The target is PRTRC system protein C from Marinobacterium, possibly just one domain of it.

Target sequence: MNRIFAIGTLTEIPDPAPLGSLQDAYELLAQRFPQIRHSAVFESDAVAVDESTVRYTIPLPVMKTNG

Starting nanobody, numbered sequentially along the chain: QVQLQESGGGLVQPGGSLRLSCAASGDTSKDILYGWYRQSPGKQRELVATILTEDAAYHVYSVKGRFTISRENAKNAWYLQMNSLKPEDTGVYYCHAVDSSLRQSWGQGTQVTVSS

The predicted pose of the binder on its target:
């Protein structure tokens, strides 16, 4: 099964570590997307999007809104 | 903020090939995700492919094996190589960039028409 990730409105982010663990992928994504640094993702969060692909949604933490 | 311009669209017969290019102007040093989307008349804009800045890429199922997203190491351009084109690939293709603050930039679109 291939992994893709969702962060906010971006729902098809490629897996940066296809040979690694889910945690490996998350850590690489957090380097690029600092908004998820204090979030989490688990194998049980997988949602099938087609016959060969699952999506993991990485929640954005609660943040203050500044104008 | 970057400004994006597509090129490479046109009219092609089924089975043909096109290569779309997206040129970015402005500061691309914060960009983290690039993509290509398409829109047929009367439909919503849909994703075609995305690429992270370290060469991880995703292609939607309908184009997998036929289309390839890529980026140039200079960081100011990315491409969509489209092979084995079908009439259902007809639409306006938009390039897309996302920066580290999750700001999105869009091109103006280039028409791709696959017709005999």

Every structure and binding effect described here is a computed prediction, not a measurement.

## Trial 1: L33S

The binder's Leu33, in CDR1, only grazes the target's Leu10, Ile13 and Pro14. When L33S is modeled, the complex is strongly destabilized, and no reliable binding mode emerges. Such light contacts hardly explain this, though leucine may help shape the loop or shield a greasy patch in a way that small, polar serine cannot.

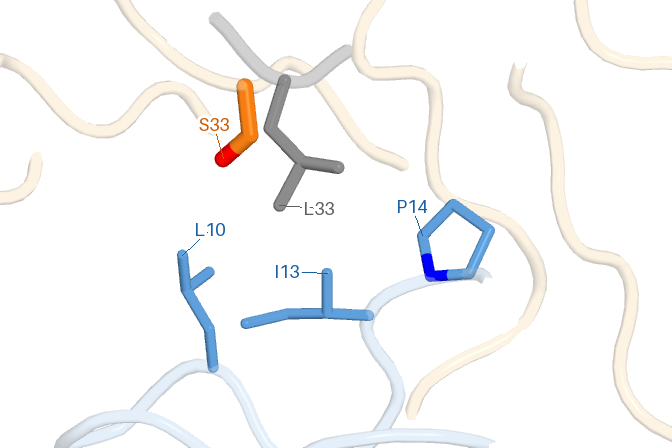
L33S beside target Leu10, Ile13 and Pro14, with the old side chain in gray, the new one in orange and target residues in blue. These views use one predicted model apiece and draw its polar contacts as dashes; a bond that most other predictions lack is treated as absent in the text.

## Trial 2: I51R

Ile51 in CDR2 brushes the target's Pro14. With I51R, the binder is expected to bind about as tightly. Arginine is just as peripheral, which probably explains the tolerance. Elsewhere, the binder's Leu33 and Leu102 gain packing while its Thr50 loses a hydrogen bond. The mutation is not kept.

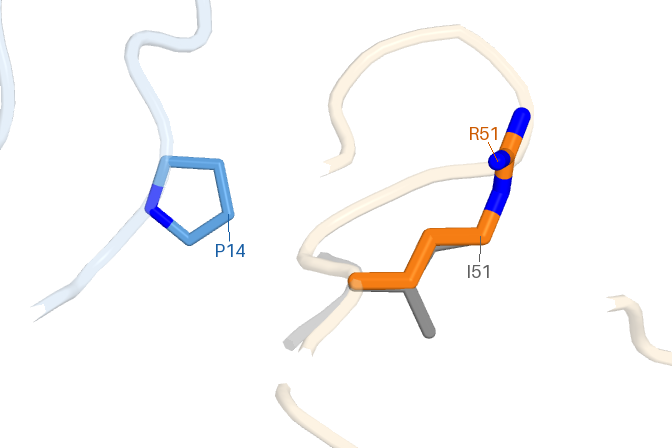
I51R near target Pro14.

## Trial 3: T50F and L102Y

Thr50 in CDR2 hydrogen-bonds to the backbone of target Glu12 and lies against Pro14. Leu102 in CDR3 rests on target Phe33 and Gln35. With T50F and L102Y together, predicted binding gets far worse, and the nanobody cannot be placed with confidence. Either new ring could crowd the interface.

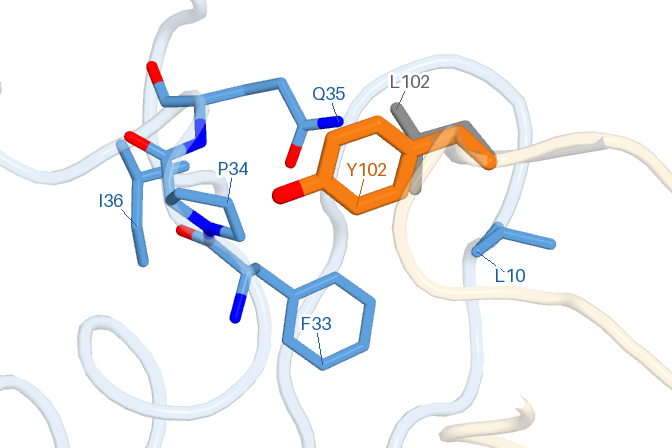
L102Y overlaid on the earlier pose, with target Leu10, Phe33, Pro34, Gln35 and Ile36.

## Trial 4: T50R and L102A

The same binder residues change, Thr50 by target Glu12 and Pro14, and Leu102 by Phe33 and Gln35. The T50R/L102A variant is predicted to bind less strongly. Arg50 stays on Pro14 and bonds to the backbone of target Thr11 instead, while Ala102 makes no lasting contact. The binder's Leu52 picks up target Arg32, but Glu54 loses its salt bridge there, and Ser100 its bond to target Gln35. Lost hydrophobic packing at 102 is a plausible cause, although the arginine may share responsibility.

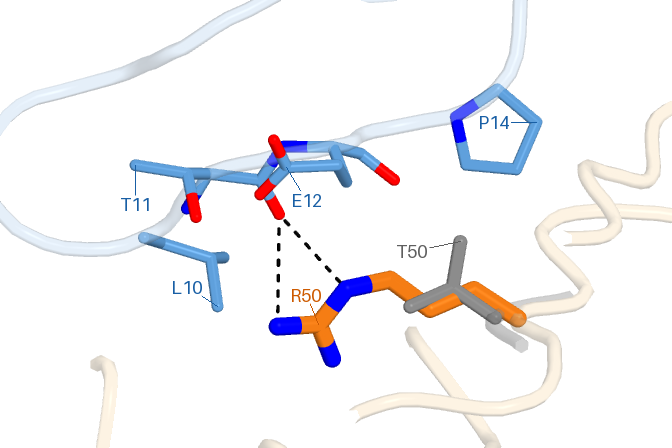
T50R with target Leu10, Thr11, Glu12 and Pro14.

## Trial 5: L52A and Y58P

In CDR2, Leu52 sits against target Ile13, Pro14 and Pro16, and Tyr58 covers Ile4, Glu12 and Pro14. Incorporating L52A and Y58P is predicted to reduce affinity sharply, leaving no trustworthy model of the complex. Both remove nonpolar surface around Pro14, and proline may also distort the binder's backbone.

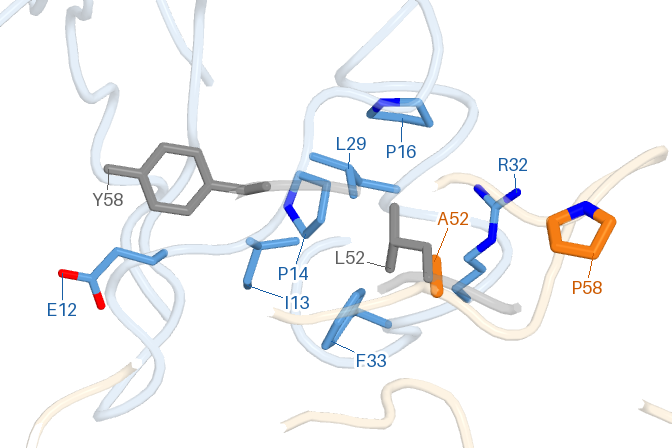
L52A and Y58P overlaid on the earlier pose, with target residues including Glu12, Ile13, Pro14 and Pro16.

## Trial 6: Y58F and S100D

Tyr58 lies over target Ile4, Glu12 and Pro14, and Ser100 in CDR3 hydrogen-bonds through its backbone to target Gln35. When Y58F and S100D are modeled, the complex is essentially unaffected. Phe58 keeps the same packing and Asp100 the same bond. This suggests that the tyrosine hydroxyl is dispensable and that position 100 works mainly through its main chain. The working design remains the starting sequence.

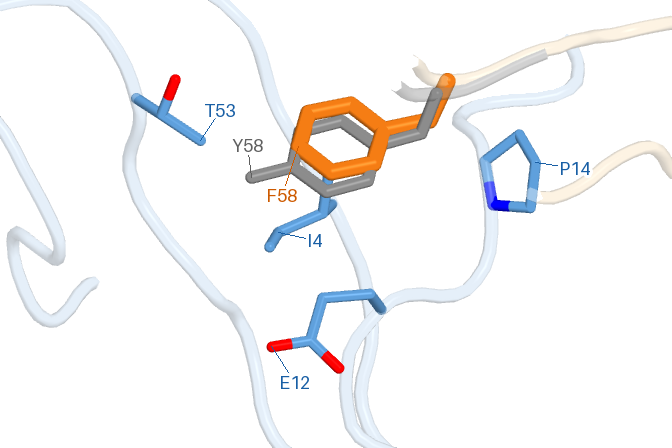
Y58F with target Ile4, Glu12, Pro14 and Thr53.

## Trial 7: T53D

The binder's Thr53, in CDR2, only just reaches target Arg32. With T53D, the binder is expected to bind more tightly. Asp53 packs against that arginine and forms a salt bridge, while the binder's Glu54 lets go of it. Since the bridge is relocated, the likely benefit is a better-placed carboxylate on a shorter, less flexible side chain. T53D joins the working design.

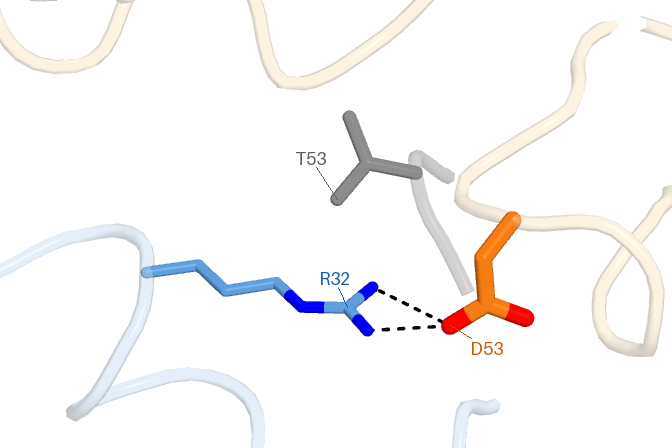
T53D with target Arg32.

## Trial 8: R103N

Arg103 in CDR3 has no persistent contact with the target. With R103N, predicted binding stays about where it was. Asparagine makes no lasting contact either, so this side chain seems to contribute little. Arg103 stays.

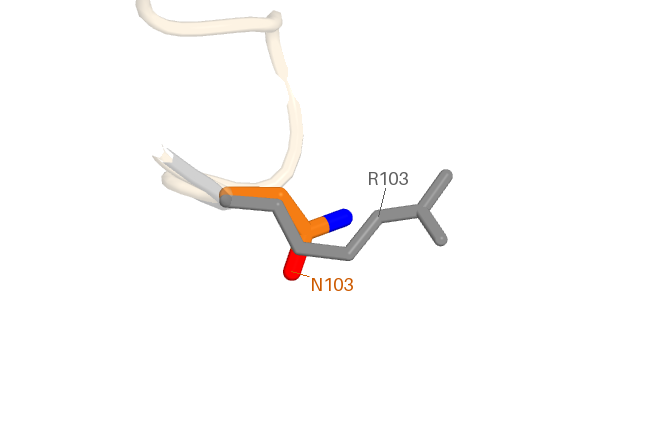
R103N, with no target residue close enough to show.

## Trial 9: Y58E and V98F

Tyr58 covers target Ile4, Glu12 and Pro14, while Val98 in CDR3 leans on target Leu10. The Y58E/V98F variant is expected to bind much less strongly, and its position on the target is uncertain. Glutamate would replace a flat ring with a negative charge near the target's Glu12, and phenylalanine may not fit valine's space. Either could be responsible.

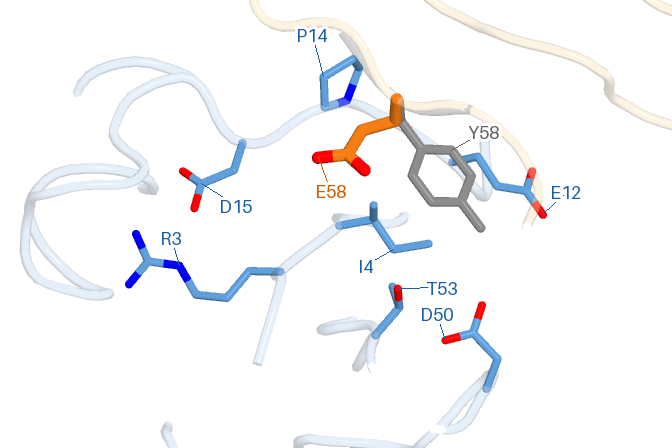
Y58E overlaid on the earlier pose, with target residues including Ile4, Glu12, Pro14, Asp15 and Asp50.

## Trial 10: L52F and S100L

In the working design, Leu52 contacts target Pro14, Pro16 and Arg32, and Ser100 makes its backbone bond to target Gln35. Incorporating L52F and S100L is predicted to reduce affinity greatly. Leu100 keeps the bond. Phe52 leaves Pro16 but adds target Ile13, Leu29 and Phe33, and the binder's Leu33 and Tyr58 also gain packing. The contacts do not explain the decline, though a wedged-in ring or an exposed leucine might.

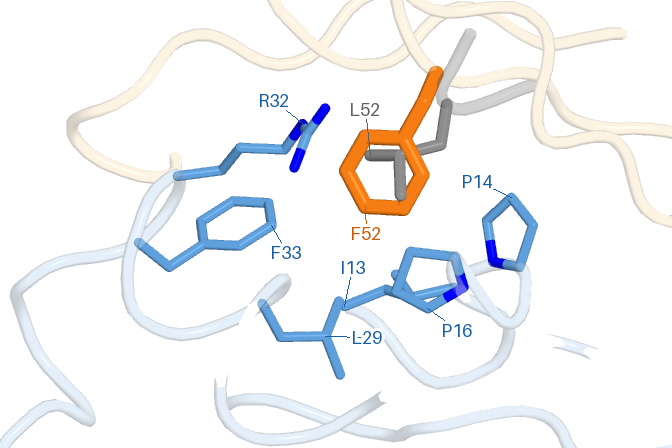
L52F with target Ile13, Pro14, Pro16, Leu29, Arg32 and Phe33.

## Trial 11: L52F and Y58V

Leu52, by target Pro14, Pro16 and Arg32, now changes along with Tyr58, by Ile4, Glu12 and Pro14. When L52F and Y58V are modeled, the complex is severely destabilized, with no convincing arrangement of the partners. Valine probably cannot span the surface that an aromatic ring covers. Phe52 also falls under suspicion, having appeared in both this trial and the previous one, though never alone.

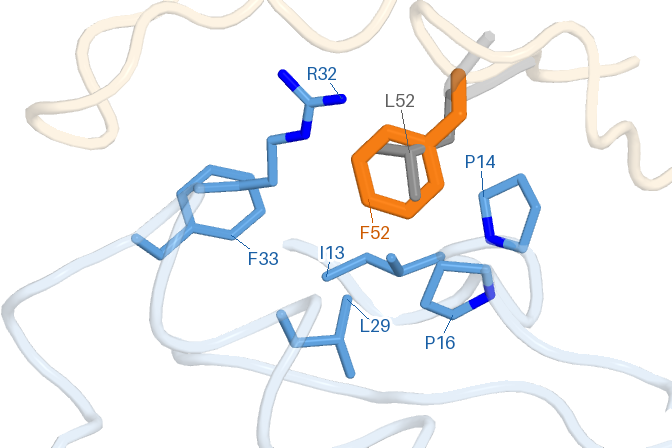
L52F among target Ile13, Pro14, Pro16, Leu29, Arg32 and Phe33.

## Trial 12: I32W and L33W

In CDR1, the binder's Ile32 rests on the target's helical Arg32 and neighboring Phe33, and its Leu33 skims target Leu10, Ile13 and Pro14. With I32W and L33W, the binder is expected to bind far less tightly, and no dependable pose is found. Adjacent tryptophans are probably too bulky for this space.

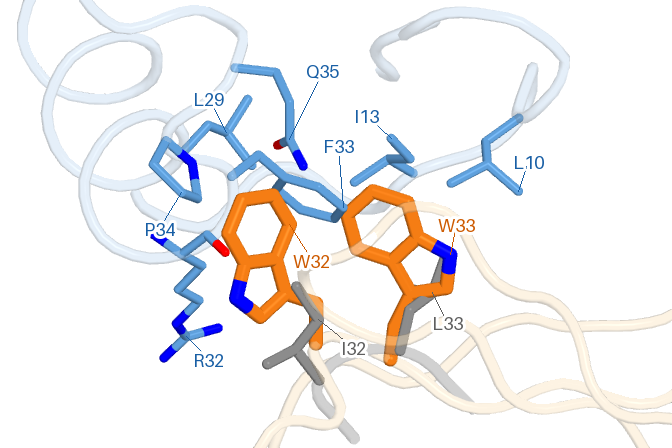
I32W and L33W overlaid on the earlier pose, with target residues including Leu10, Ile13, Arg32 and Phe33.

## Trial 13: E54N and Q104E

Glu54 has had no stable target contact since T53D. Gln104 in CDR3 hydrogen-bonds to target Thr9 and packs against Leu10. With E54N and Q104E, predicted binding gets much better. Asn54 hydrogen-bonds to the backbone of target Pro16, Glu104 preserves the glutamine's contacts, and the binder's Leu102 gains target Ile7.

Asparagine can donate a hydrogen bond where glutamate cannot, and it removes an idle charge beside the binder's Asp53. Glu104 may in turn accept a stronger bond from Thr9. Their shares cannot be separated, and both enter the working design.

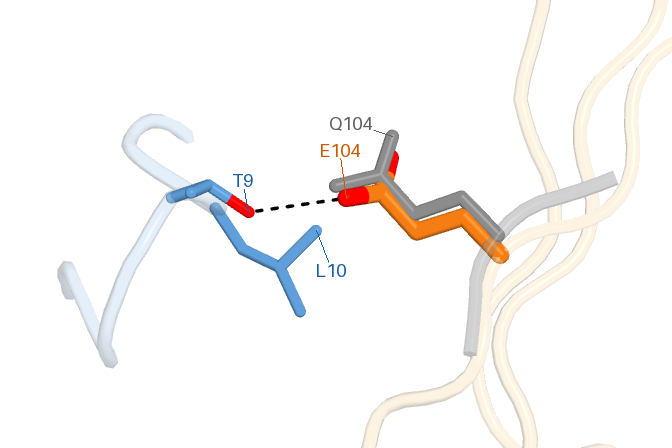
Q104E with target Thr9 and Leu10.

## Trial 14: A56L and L102F

Ala56 in CDR2 lightly touches target Pro14, Asp15 and Pro16, while Leu102 nestles among target Ile7, Phe33, Gln35 and Leu60. The A56L/L102F variant is predicted to bind less strongly. Leu56 packs against Pro16 and Pro18, and Phe102 adds Leu10, which the binder's Glu104 stops touching. The ring may displace a useful neighbor, but Leu56 could also be at fault.

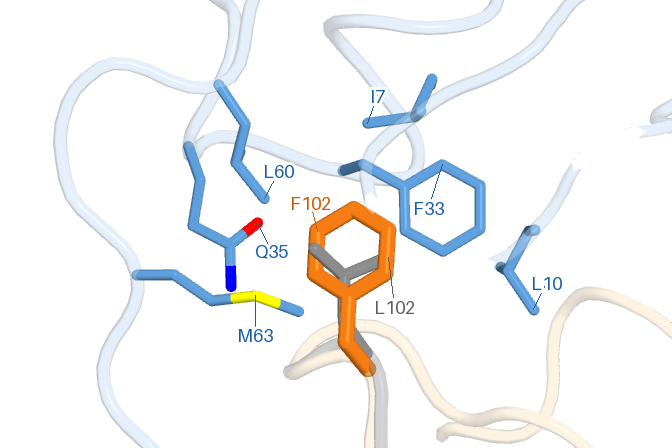
L102F with target Ile7, Leu10, Phe33, Gln35, Leu60 and Met63.

## Trial 15: T50I and L52G

Thr50 bonds to the target's Glu12 backbone and touches Pro14, and Leu52 lies along target Ile13, Pro14 and Pro16. Incorporating T50I and L52G is predicted to reduce affinity. Ile50 keeps Pro14 but has no hydroxyl for the bond, and Gly52 hardly reaches Pro14. The binder's Leu33 gains target Phe33, which apparently does not compensate. Stripping away leucine's packing is a likely cost, and extra bulk at 50 may be another.

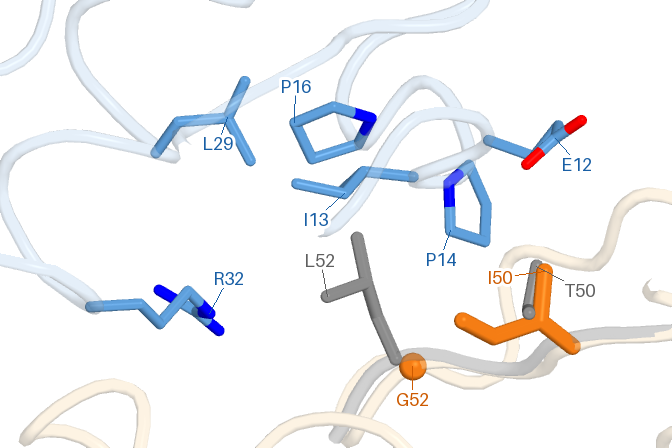
T50I and L52G with target Glu12, Ile13, Pro14, Pro16, Leu29 and Arg32.

## Trial 16: I32V and T50G

The binder's Ile32 packs against target Arg32 and Phe33, and Thr50 has its Glu12 bond and Pro14 contact. When I32V and T50G are modeled, the complex is stabilized. Val32 keeps both partners, while Gly50 gives up the bond and scarcely touches Pro14. The binder's Leu33 and Leu52 also lose target Ile13. The contacts do not account for the gain, though trimming either side chain might relieve crowding. Evidently the Thr50 bond is not essential in the model. Both mutations are kept.

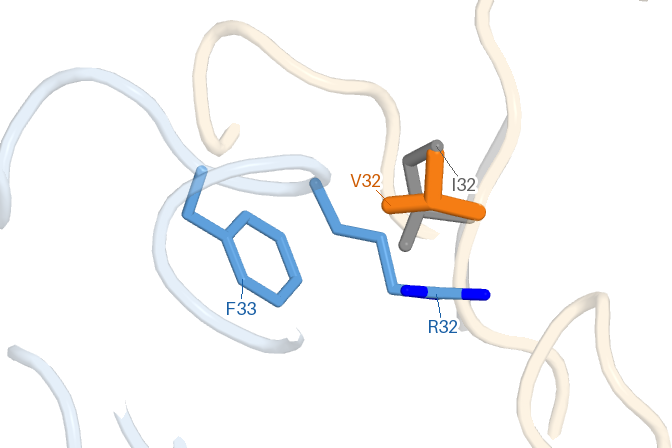
I32V with target Arg32 and Phe33.

## What the predictions favor

The best design carries I32V, T50G, T53D, E54N and Q104E. It has a confidently modeled interface and is predicted to bind far better than the starting nanobody.

Final sequence: QVQLQESGGGLVQPGGSLRLSCAASGDTSKDVLYGWYRQSPGKQRELVAGILDNDAAYHVYSVKGRFTISRENAKNAWYLQMNSLKPEDTGVYYCHAVDSSLRESWGQGTQVTVSS

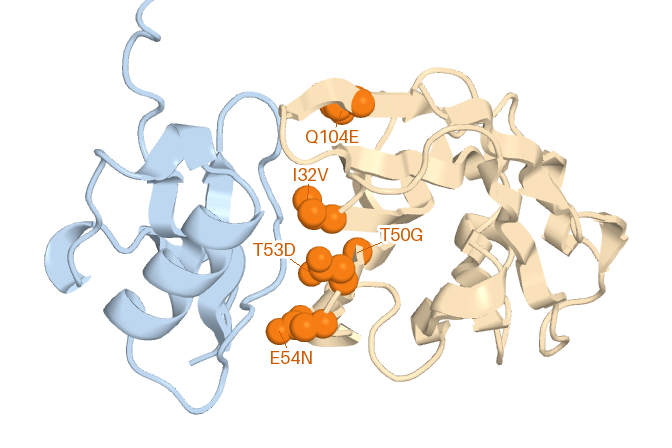
The final complex, with the target in pale blue, the binder in pale orange and the mutated side chains as orange spheres.

The predictions favor nonpolar side chains of moderate size around the target's Pro14 and Pro16: the binder's Leu33, Leu52 and Ala56, along with an aromatic ring, tyrosine or phenylalanine, at 58. Framework Leu47 rests on target Glu12, and glycine suits binder position 50, at least alongside Val32, which covers target Arg32 and Phe33. In CDR3, Val98 meets target Leu10, and Leu102 fits among Ile7, Phe33, Gln35 and Leu60.

The favored polar contacts are a short acid at binder position 53 facing target Arg32, a neutral donor at 54 for the Pro16 backbone, and an acceptor at 104 for Thr9. Position 100 reaches target Gln35 through its backbone and accepts serine or aspartate, while 51 and 103 tolerate the changes tried.

The clearest thing to avoid is serine at binder position 33. Paired mutations also argue, less directly, against enlarging 32, 33, 50, 56 or 98, replacing the leucines at 52 and 102 with rings or very small residues, and removing the ring at 58. On this target, the predictions favor close fit and well-placed polar groups over added bulk.